Q: What surface does the binder cover?

A: A largely helical face of an EthD domain-containing protein from Helotiales, with adjoining loop and strand residues. The binder is an antibody Fv. Its structures and binding outcomes are computed, not measured.

Q: The target reads: MAPTTVTFLYPVVPVTSKPFNFEYYLATHMPWVQKSWSKFGLQKWEVMKLDPVGGYTTELIMHWESLEAFRKALEEDSVDIMADIPNFSTVSPVQIWGDVVGGN

The starting design, numbered sequentially along each chain, reads: VH: QVQLVQSGAEVKKPGASVKVSCKASGYSTTIPAIHWVRQAPGQGLEWMGRIAVMYGITKYAPRLQDRVTMTRDTSTSTVYMELSSLRSEDTAVYYCASVFGDTMYWGQGTTVTVSS VL: DVVMTQSPLSLPVTLGQPASISCKSSQSLPDSDSYNGLNWFQQRPGQSPRRLIYQVSNRSPGVPDRFSGSGSGTDFTLKISRVEAEDVGVYYCLQRLKTLYLFGQGTRLEIK

Structure prediction before any mutation:
């Protein structure tokens, strides 16, 4: 099975909205995600603060053993993790994924 | 403000089916999940199942999995719980509920009465 | 089958006195996943339930600090330091076990 990258991109929000809460995300949410999803095949994650000119402020990159591994994690252990999003974001992420087809 | 509004009371005969709706509003992000919980008269709370709304993924309580179906309509922000082969012991108040951040929101409840 | 057992089932309490409700799982809960720990709910007469405590000990917004939760493993406790008249109702524990959610049978709190 091909390794898969799953990316969550959080859009820029209006200035009147709360900004993305990196402190909560890194101290609380992502340790929970790692603890819950590592058993399904989450291998590595990276969080980036983005230049907003591209329309997004925050990126999560997850490295999975396969797309099937990610889908199994969603099926078994996603409801409470996804319910936590309002504690750090006022918008839903755009979700994209794909098989790794090259690299160095 | 997050709000869950359920469909009205139903009276059904044994063997029939009931479909209860739960319309969500006031969410600033995609609805994460809707849980269904029921409470028979004078009894405690029983978790029936949940639907992860974004992905359409369902999990049901083992006692009910042969008779319960949960579906979603993302265009109307509405989920449905359908219980088939109704019995008198299915008489209960049916609640939808959703966790959103640090808060849990509940619908007003839908009374379903099963009697001959 | 995993069950969540509450005790007592009926709890008459004198106004202003402390109350304690126990919740016990018949199977060990995953301690390594404390983020999905035990919850406590209150249902006042004629109302929908509301969550008091999540992840064992965190109070939900608007819940008075006289409510506290504790415990680990199979044994969990909800405490009310001083019972007020508005606390009358039924209290439920709820635990997630893998993908399933299990309620205790409830504890009816009444003022003597």
């Amino acid at each position: 099975m091909a390794p898969t990258t799953v990316t969550f991109l959080y859009p820029v929000v209006p200035v009147t909205s709360k900004p993305f809460n990196f402190e909560y995300y890194l101290a609380t949410h992502m340790p929970w995600v790692q603890k819950s999803w590592s058993k399904f095949g989450l291998q590595k994650w990276e969080v980036m603060k983005l230049d907003p000119v591209g329309g997004y402020t925050t990126e999560l990159i997850m490295h999975w053993e396969s797309l099937e591994a990610f889908r199994k994690a969603l099926e078994e252990d996603s409801v409470d993790i996804m319910a936590d999003i309002p504690n750090f974001s006022t918008v839903s992420p755009v979700q994209i994924w794909g098989d790794v087809v090259g690299g160095n | 403000q997050v709000q869950l509004v359920q469909s009205g009371a139903e009276v059904k005969k044994p063997g029939a089916s009931v479909k209860v709706s739960c319309k969500a509003s006031g969410y600033s992000t995609t609805i994460p999940a809707i849980h269904w919980v029921r409470q028979a008269p004078g009894q405690g709370l029983e978790w029936m199942g949940r639907i992860a709304v974004m992905y359409g993924i369902t999990k049901y309580a083992p006692r009910l999995q042969d008779r319960v179906t949960m579906t979603r309509d993302t265009s109307t922000s509405t989920v449905y719980m359908e219980l088939s082969s109704l019995r008198s012991e299915d008489t209960a108040v049916y609640y939808c509920a959703s966790v959103f951040g640090d808060t849990m929101y509940w619908g007003q409840g839908t009374t379903v009465t099963v009697s001959s | 089958d995993v069950v969540m057992t509450q005790s007592p089932l009926s709890l008459p309490v004198t106004l202003g006195q402390p109350a304690s409700i126990s919740c016990k799982s018949s199977q060990s809960l995953p301690d390594s996943d404390s983020y999905n720990g035990l919850n406590w709910f209150q249902q006042r007469p004629g109302q929908s339930p509301r969550r008091l405590i999540y992840q064992v000990s965190n109070r939900s917004p608007g819940v008075p600090d006289r409510f506290s939760g504790s415990g680990s493993g199979t044994d969990f406790t909800l405490k009310i330091s001083r019972v007020e008249a508005e606390d009358v109702g039924v209290y439920y524990c709820l635990q997630r076990l893998k993908t399933l959610y299990l309620f205790g049978q409830g504890t009816r709190l009444e003022i003597k």

Gain, loss or no change from light Lys98→Gly?

A: A predicted gain, and it is kept. Neither side chain holds a lasting contact from this CDR-L3 position, so contacts don't explain the result.

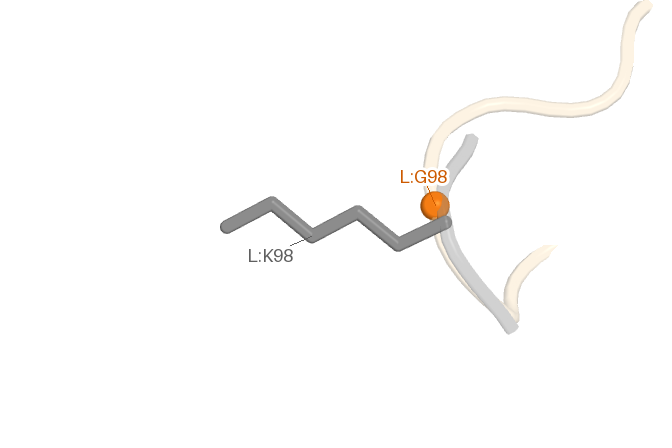
Light Lys98→Gly, with no target residue near enough to draw; close-ups show old side chains gray, new ones orange and target residues blue. These views use one predicted model apiece and draw its polar contacts as dashes; a bond that most other predictions lack is treated as absent in the text.

Q: Does heavy Lys59→Asn/light Asp31→Tyr/light Gln55→Leu hurt or help?

A: It hurts predicted binding badly and is dropped. Heavy Lys59 in CDR-H2 forms a salt bridge with target Glu76, light Asp31 in CDR-L1 has no stable partner, and light Gln55 in CDR-L2 grazes target Trp32. The variant cannot be placed reliably, so the cause is unclear.

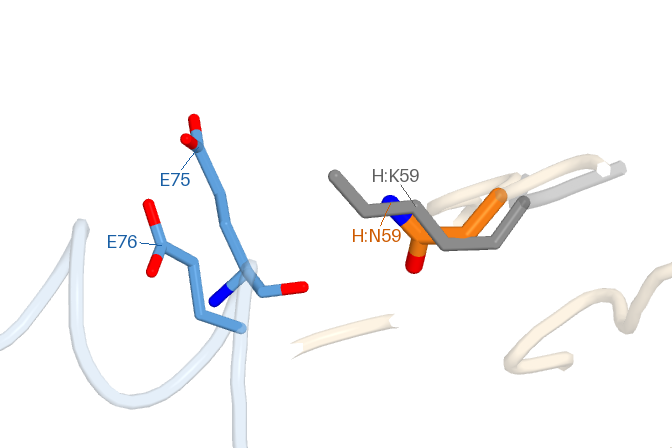
Heavy Lys59→Asn with target Glu75 and Glu76.

Q: True or false: light Thr99→Gly would boost affinity.

A: True, predicted affinity rises, and glycine stays. Both residues only brush target Glu76. In CDR-L1, however, light Asp31 gains a salt bridge to target Lys35 and light Ser32 a hydrogen bond to target Lys39, while heavy Tyr55 rests against target Gln95. A more flexible CDR-L3 may let the antibody settle better.

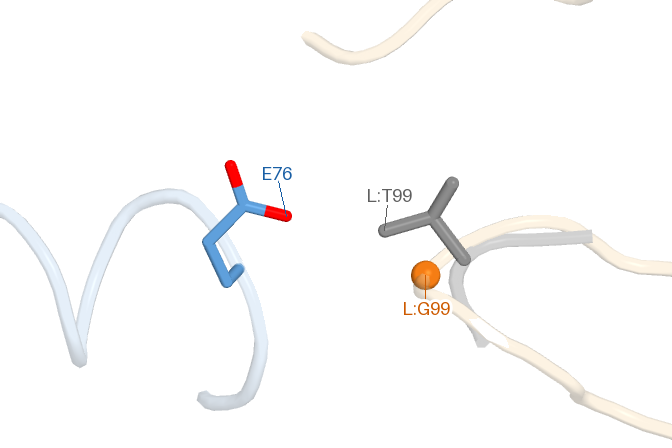
Light Thr99→Gly with target Glu76.

Q: Is heavy Phe100→Tyr/heavy Asp102→Asn expected to keep, gain or lose binding?

A: It is likely to gain, and both CDR-H3 changes carry forward. Tyrosine preserves the ring contact with target Pro86. Asparagine, which can donate as well as accept hydrogen bonds, forms one with target Asn87, which aspartate only skims. Heavy Ser28 also bonds to the backbone of target Thr90. Neither change can take sole credit.

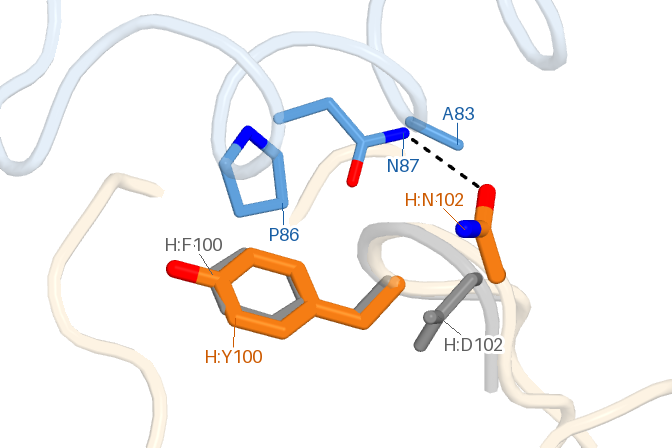
Heavy Phe100→Tyr/heavy Asp102→Asn with target Ala83, Pro86 and Asn87.

Q: Gain, loss or no change from light Ser32→Thr/light Tyr35→Phe?

A: A predicted loss, so both are dropped. Threonine loses serine's hydrogen bond to target Lys39. Tyrosine lies against target Pro31, Trp32 and Lys35, whereas phenylalanine retains only Trp32. Light Asp31 and Ser34 also release target Lys35, suggesting a general loosening of CDR-L1.

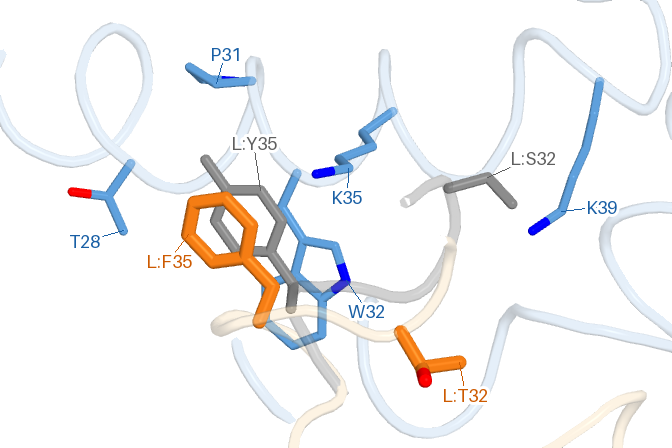
Light Ser32→Thr/light Tyr35→Phe with target Thr28, Pro31, Trp32, Lys35 and Lys39.

Q: Does heavy Gly101→Ala/light Ser32→Asn/light Tyr101→Arg hurt or help?

A: It hurts predicted binding severely and is set aside. Alanine keeps CDR-H3's backbone hydrogen bond to target Ala83, and arginine in CDR-L3 replaces a hydrogen bond to target Asp80 with a salt bridge. But asparagine loses target Lys39, and CDR-H1 contacts with target Thr90 and Ser92 disappear. The new side chains may shift the overall fit.

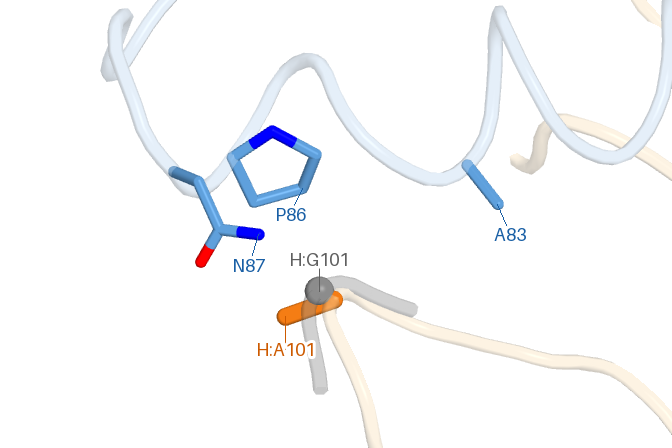
Heavy Gly101→Ala with target Ala83, Pro86 and Asn87.

Q: True or false: light Ser32→Asn/light Ser34→Gly would boost affinity.

A: False; predicted affinity stays level, and both serines remain. Their hydrogen bonds to target Lys39 and Lys35 vanish, while light Gly99 gains a backbone bond to target Glu76, perhaps compensating. This suggests the previous collapse owes more to the alanine or arginine than to the asparagine.

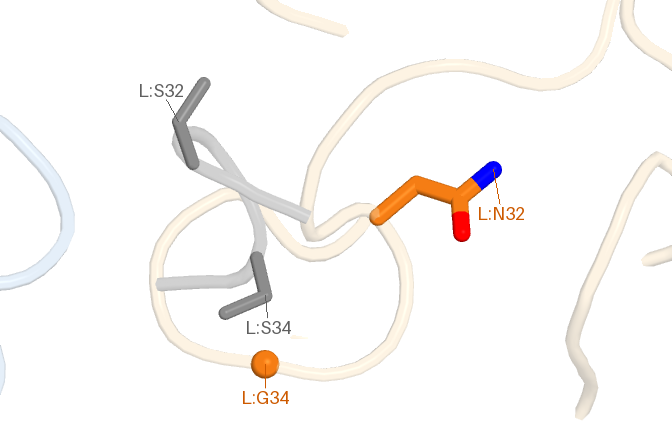
Light Ser32→Asn/light Ser34→Gly, with the old binder overlaid on the new pose and no target residue near enough to draw.

Q: Is heavy Ala52→Leu/heavy Met54→Tyr/heavy Val99→Pro expected to keep, gain or lose binding?

A: It is likely to gain, and becomes the best design so far. In CDR-H2, alanine hardly reaches target Ser78 and Val79, whereas leucine meets target Leu74; tyrosine takes over methionine's contact with target Gln95. Proline in CDR-H3 keeps target Ala83 and adds Val79. Heavy Tyr55 also reaches target Trp97. Better nonpolar packing plausibly outweighs what neighboring residues lose, though the credit cannot be divided.

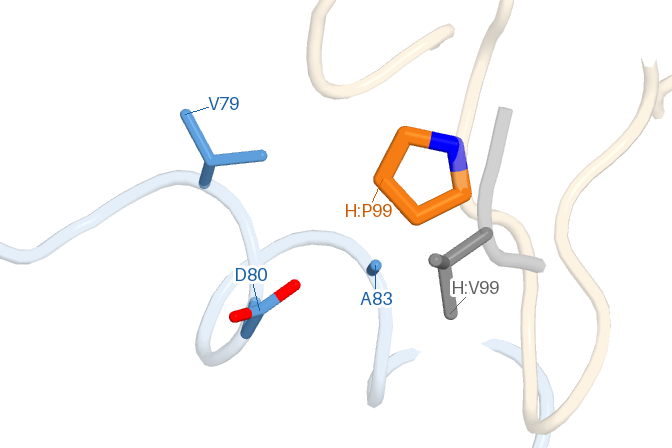
Heavy Val99→Pro with target Val79, Asp80 and Ala83.

Q: Gain, loss or no change from light Tyr35→Lys?

A: No predicted change, so tyrosine stays. Lysine still leans on target Trp32, presumably through its long carbon chain. It gives up target Lys35, while light Asn36 gains a hydrogen bond to target Ser36.

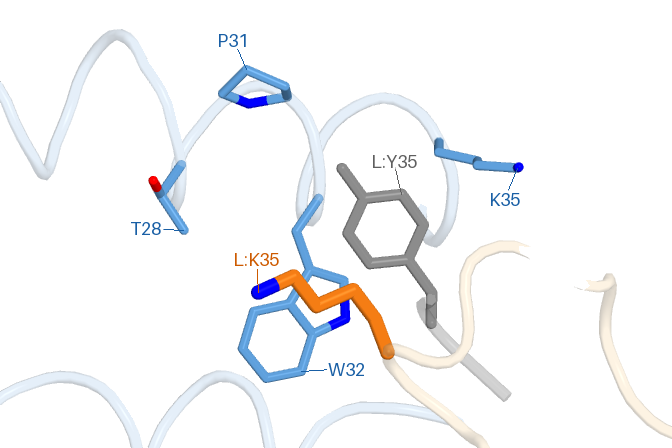
Light Tyr35→Lys with target Thr28, Pro31, Trp32 and Lys35.

Q: Does heavy Tyr54→Phe/light Tyr35→Lys hurt or help?

A: Neither, in the predictions, and the pair is not adopted. Phenylalanine keeps target Gln95 and adds Trp97, while lysine again holds only target Trp32. The exchanges appear to preserve enough packing.

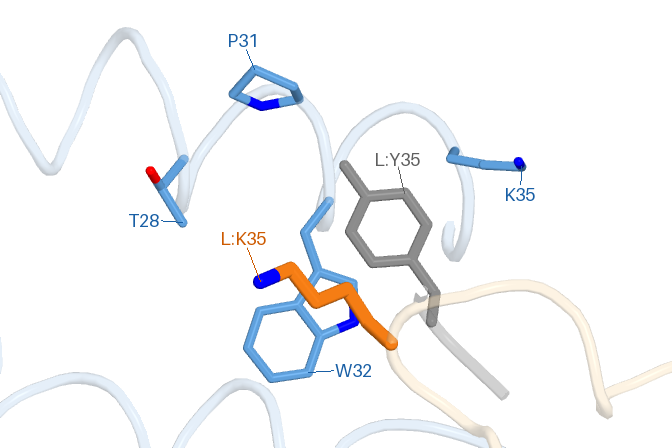
Light Tyr35→Lys with target Thr28, Pro31, Trp32 and Lys35.

Q: True or false: heavy Pro32→Gly/light Asp33→Ser/light Gly99→Glu would boost affinity.

A: False; predicted affinity falls, and the variant is discarded. Glycine in CDR-H1 abandons proline's contacts with target Met82 and Ala83. Light position 33 has no lasting partner either way. Glutamate touches target Glu76, Asp77 and Val79, but loses the backbone bond to Glu76 and puts negative charge beside Asp77. Lost packing and repulsion could both contribute.

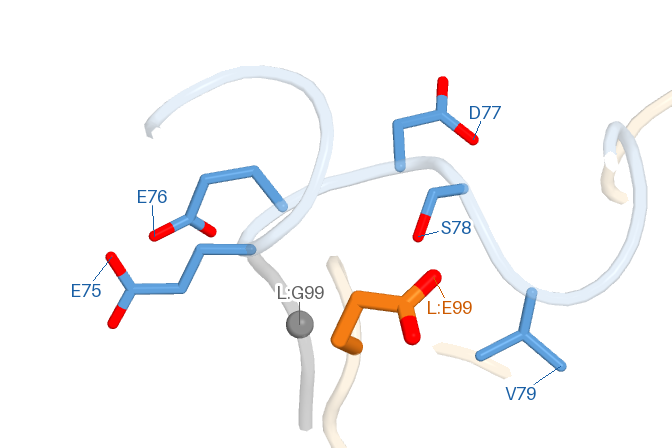
Light Gly99→Glu with target Glu75, Glu76, Asp77, Ser78 and Val79.

Q: Is heavy Tyr54→Phe alone expected to keep, gain or lose binding?

A: It is likely to keep it, and tyrosine remains. The ring still meets target Gln95 and adds Trp97, so the hydroxyl seems dispensable.

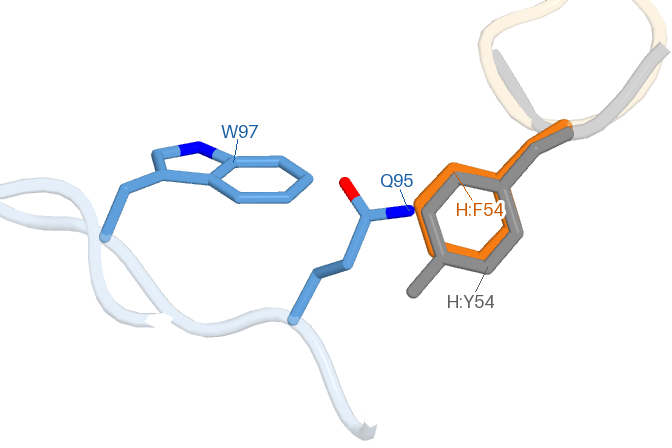
Heavy Tyr54→Phe with target Gln95 and Trp97.

Q: Gain, loss or no change from heavy Ser28→Thr/light Pro30→Val/light Tyr35→Arg?

A: No predicted change, and none is kept. Serine and threonine both graze target Thr90 from CDR-H1, and light position 30 in CDR-L1 remains unengaged. Arginine, like lysine, loses target Lys35 but retains Trp32.

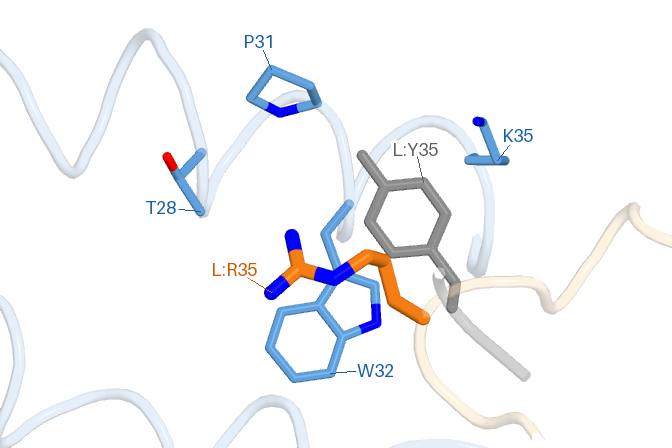
Light Tyr35→Arg with target Thr28, Pro31, Trp32 and Lys35.

Q: Does heavy Pro32→Trp/light Asp33→Ser hurt or help?

A: Neither, as modelled, so the design stands. Tryptophan trades target Ala83 for Leu74, Ser78 and Val79, keeps Met82 and hydrogen-bonds to Ser78. Heavy Tyr55 loses target Met82, however, so the larger ring may just redistribute packing. The light-chain serine again finds no partner.

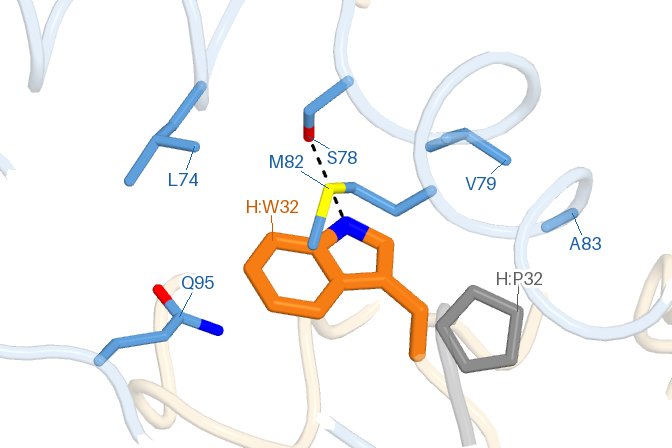
Heavy Pro32→Trp with target Leu74, Ser78, Val79, Met82, Ala83 and Gln95.

Q: True or false: heavy Leu52→Glu would boost affinity.

A: False; predicted affinity drops, and leucine stays. Glutamate leaves target Leu74 and only skims Ser78. Heavy Tyr55 loses target Met82 and heavy Pro99 loses target Val79, although other neighbors gain contacts. A charged group probably suits this nonpolar patch poorly.

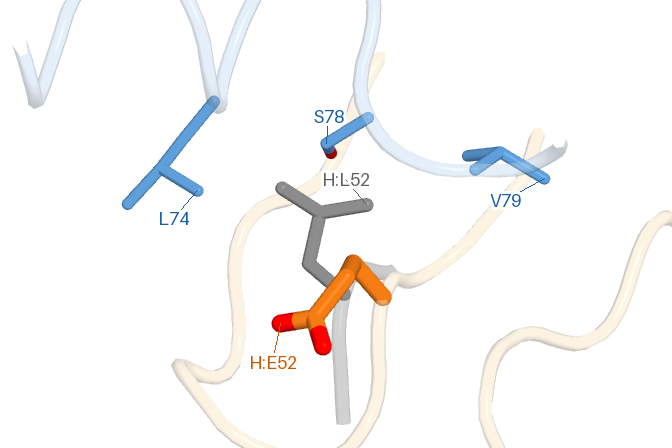
Heavy Leu52→Glu with target Leu74, Ser78 and Val79.

Q: Is heavy Ser28→Asp/heavy Leu52→Asn expected to keep, gain or lose binding?

A: It is likely to lose, and is dropped. Aspartate, like serine, just brushes target Thr90 and Val91. Asparagine trades target Leu74 for a hydrogen bond to Ser78, and heavy Tyr55 loses target Trp97. Salt bridges gained elsewhere don't rescue it. Alongside the glutamate result, this suggests heavy position 52 prefers a nonpolar side chain, though the aspartate may contribute.

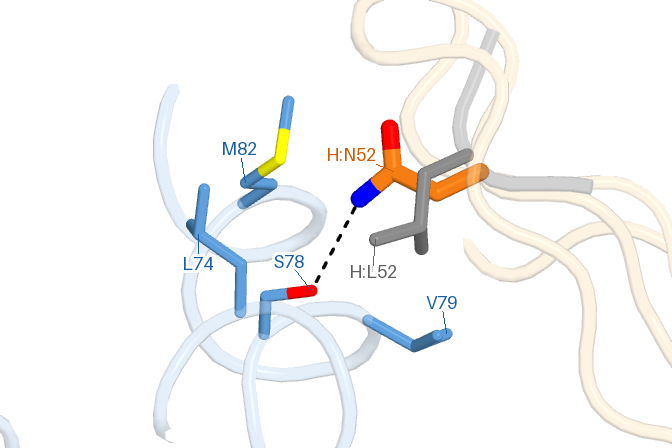
Heavy Leu52→Asn with target Leu74, Ser78, Val79 and Met82.

Q: Gain, loss or no change from heavy Thr29→Gln?

A: No predicted change, so threonine stays in CDR-H1. Glutamine keeps target Val91, swaps Ile85 for Thr90 and Ser92, and bonds to the backbone of Ser89. Heavy Thr30 loses a hydrogen bond to target Ser92 and heavy Tyr55 loses target Met82, perhaps cancelling the benefit.

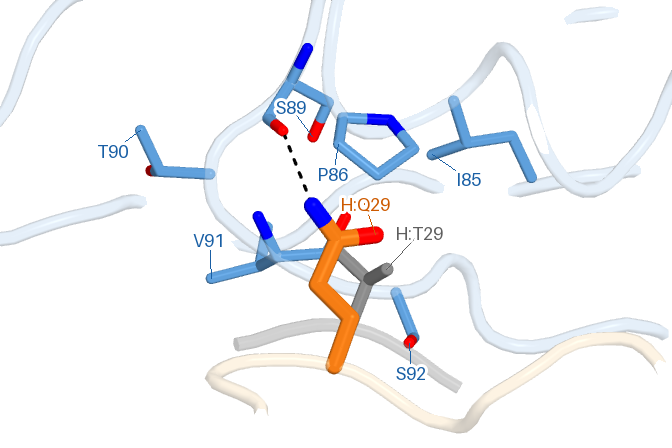
Heavy Thr29→Gln with target Ile85, Pro86, Ser89, Thr90, Val91 and Ser92.

Q: Which design is best overall?

A: The one carrying heavy Ala52→Leu/Met54→Tyr/Val99→Pro/Phe100→Tyr/Asp102→Asn and light Lys98→Gly/Thr99→Gly. Its predicted binding is far better than the start's, with a confidently modelled interface.

Its sequence is: VH: QVQLVQSGAEVKKPGASVKVSCKASGYSTTIPAIHWVRQAPGQGLEWMGRILVYYGITKYAPRLQDRVTMTRDTSTSTVYMELSSLRSEDTAVYYCASPYGNTMYWGQGTTVTVSS VL: DVVMTQSPLSLPVTLGQPASISCKSSQSLPDSDSYNGLNWFQQRPGQSPRRLIYQVSNRSPGVPDRFSGSGSGTDFTLKISRVEAEDVGVYYCLQRLGGLYLFGQGTRLEIK

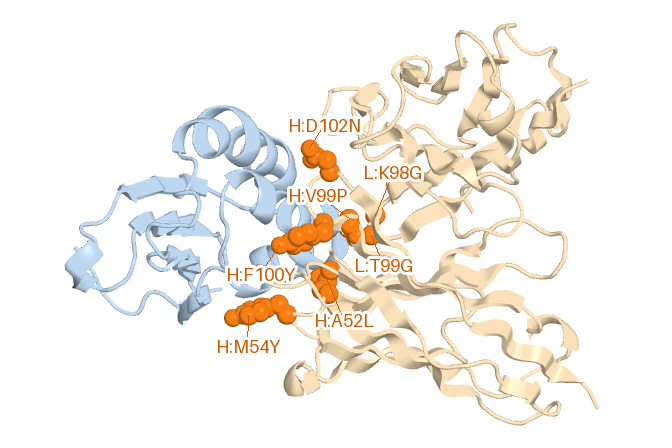
The final complex, target pale blue and binder pale orange, with side chains that differ from the start as orange spheres.

Q: What does this target want from a binder?

A: The predictions favor nonpolar cover over target Leu74, Val79, Met82 and Ala83, supplied by heavy Pro32, Ala33, Leu52, Tyr55 and Pro99. Rings at heavy 54 and 55 suit target Gln95 and Trp97, and one at heavy 100 suits target Pro86. Hydrogen bonds border this core, from heavy Thr30, Gly101 and Asn102 to target Ser92, Ala83 and Asn87.

In CDR-L3, they favor glycines at light 98 and 99, with light Arg96 pairing with target Asp77. Light 35 can meet target Trp32 with tyrosine, lysine or arginine.

Avoid charged or polar replacements for heavy Leu52. Less certainly, since these come in combinations, avoid acid at light 99, glycine at heavy 32, and disturbing heavy Lys59, heavy Gly101 or light Tyr101. Extra contacts alone do not ensure a predicted gain.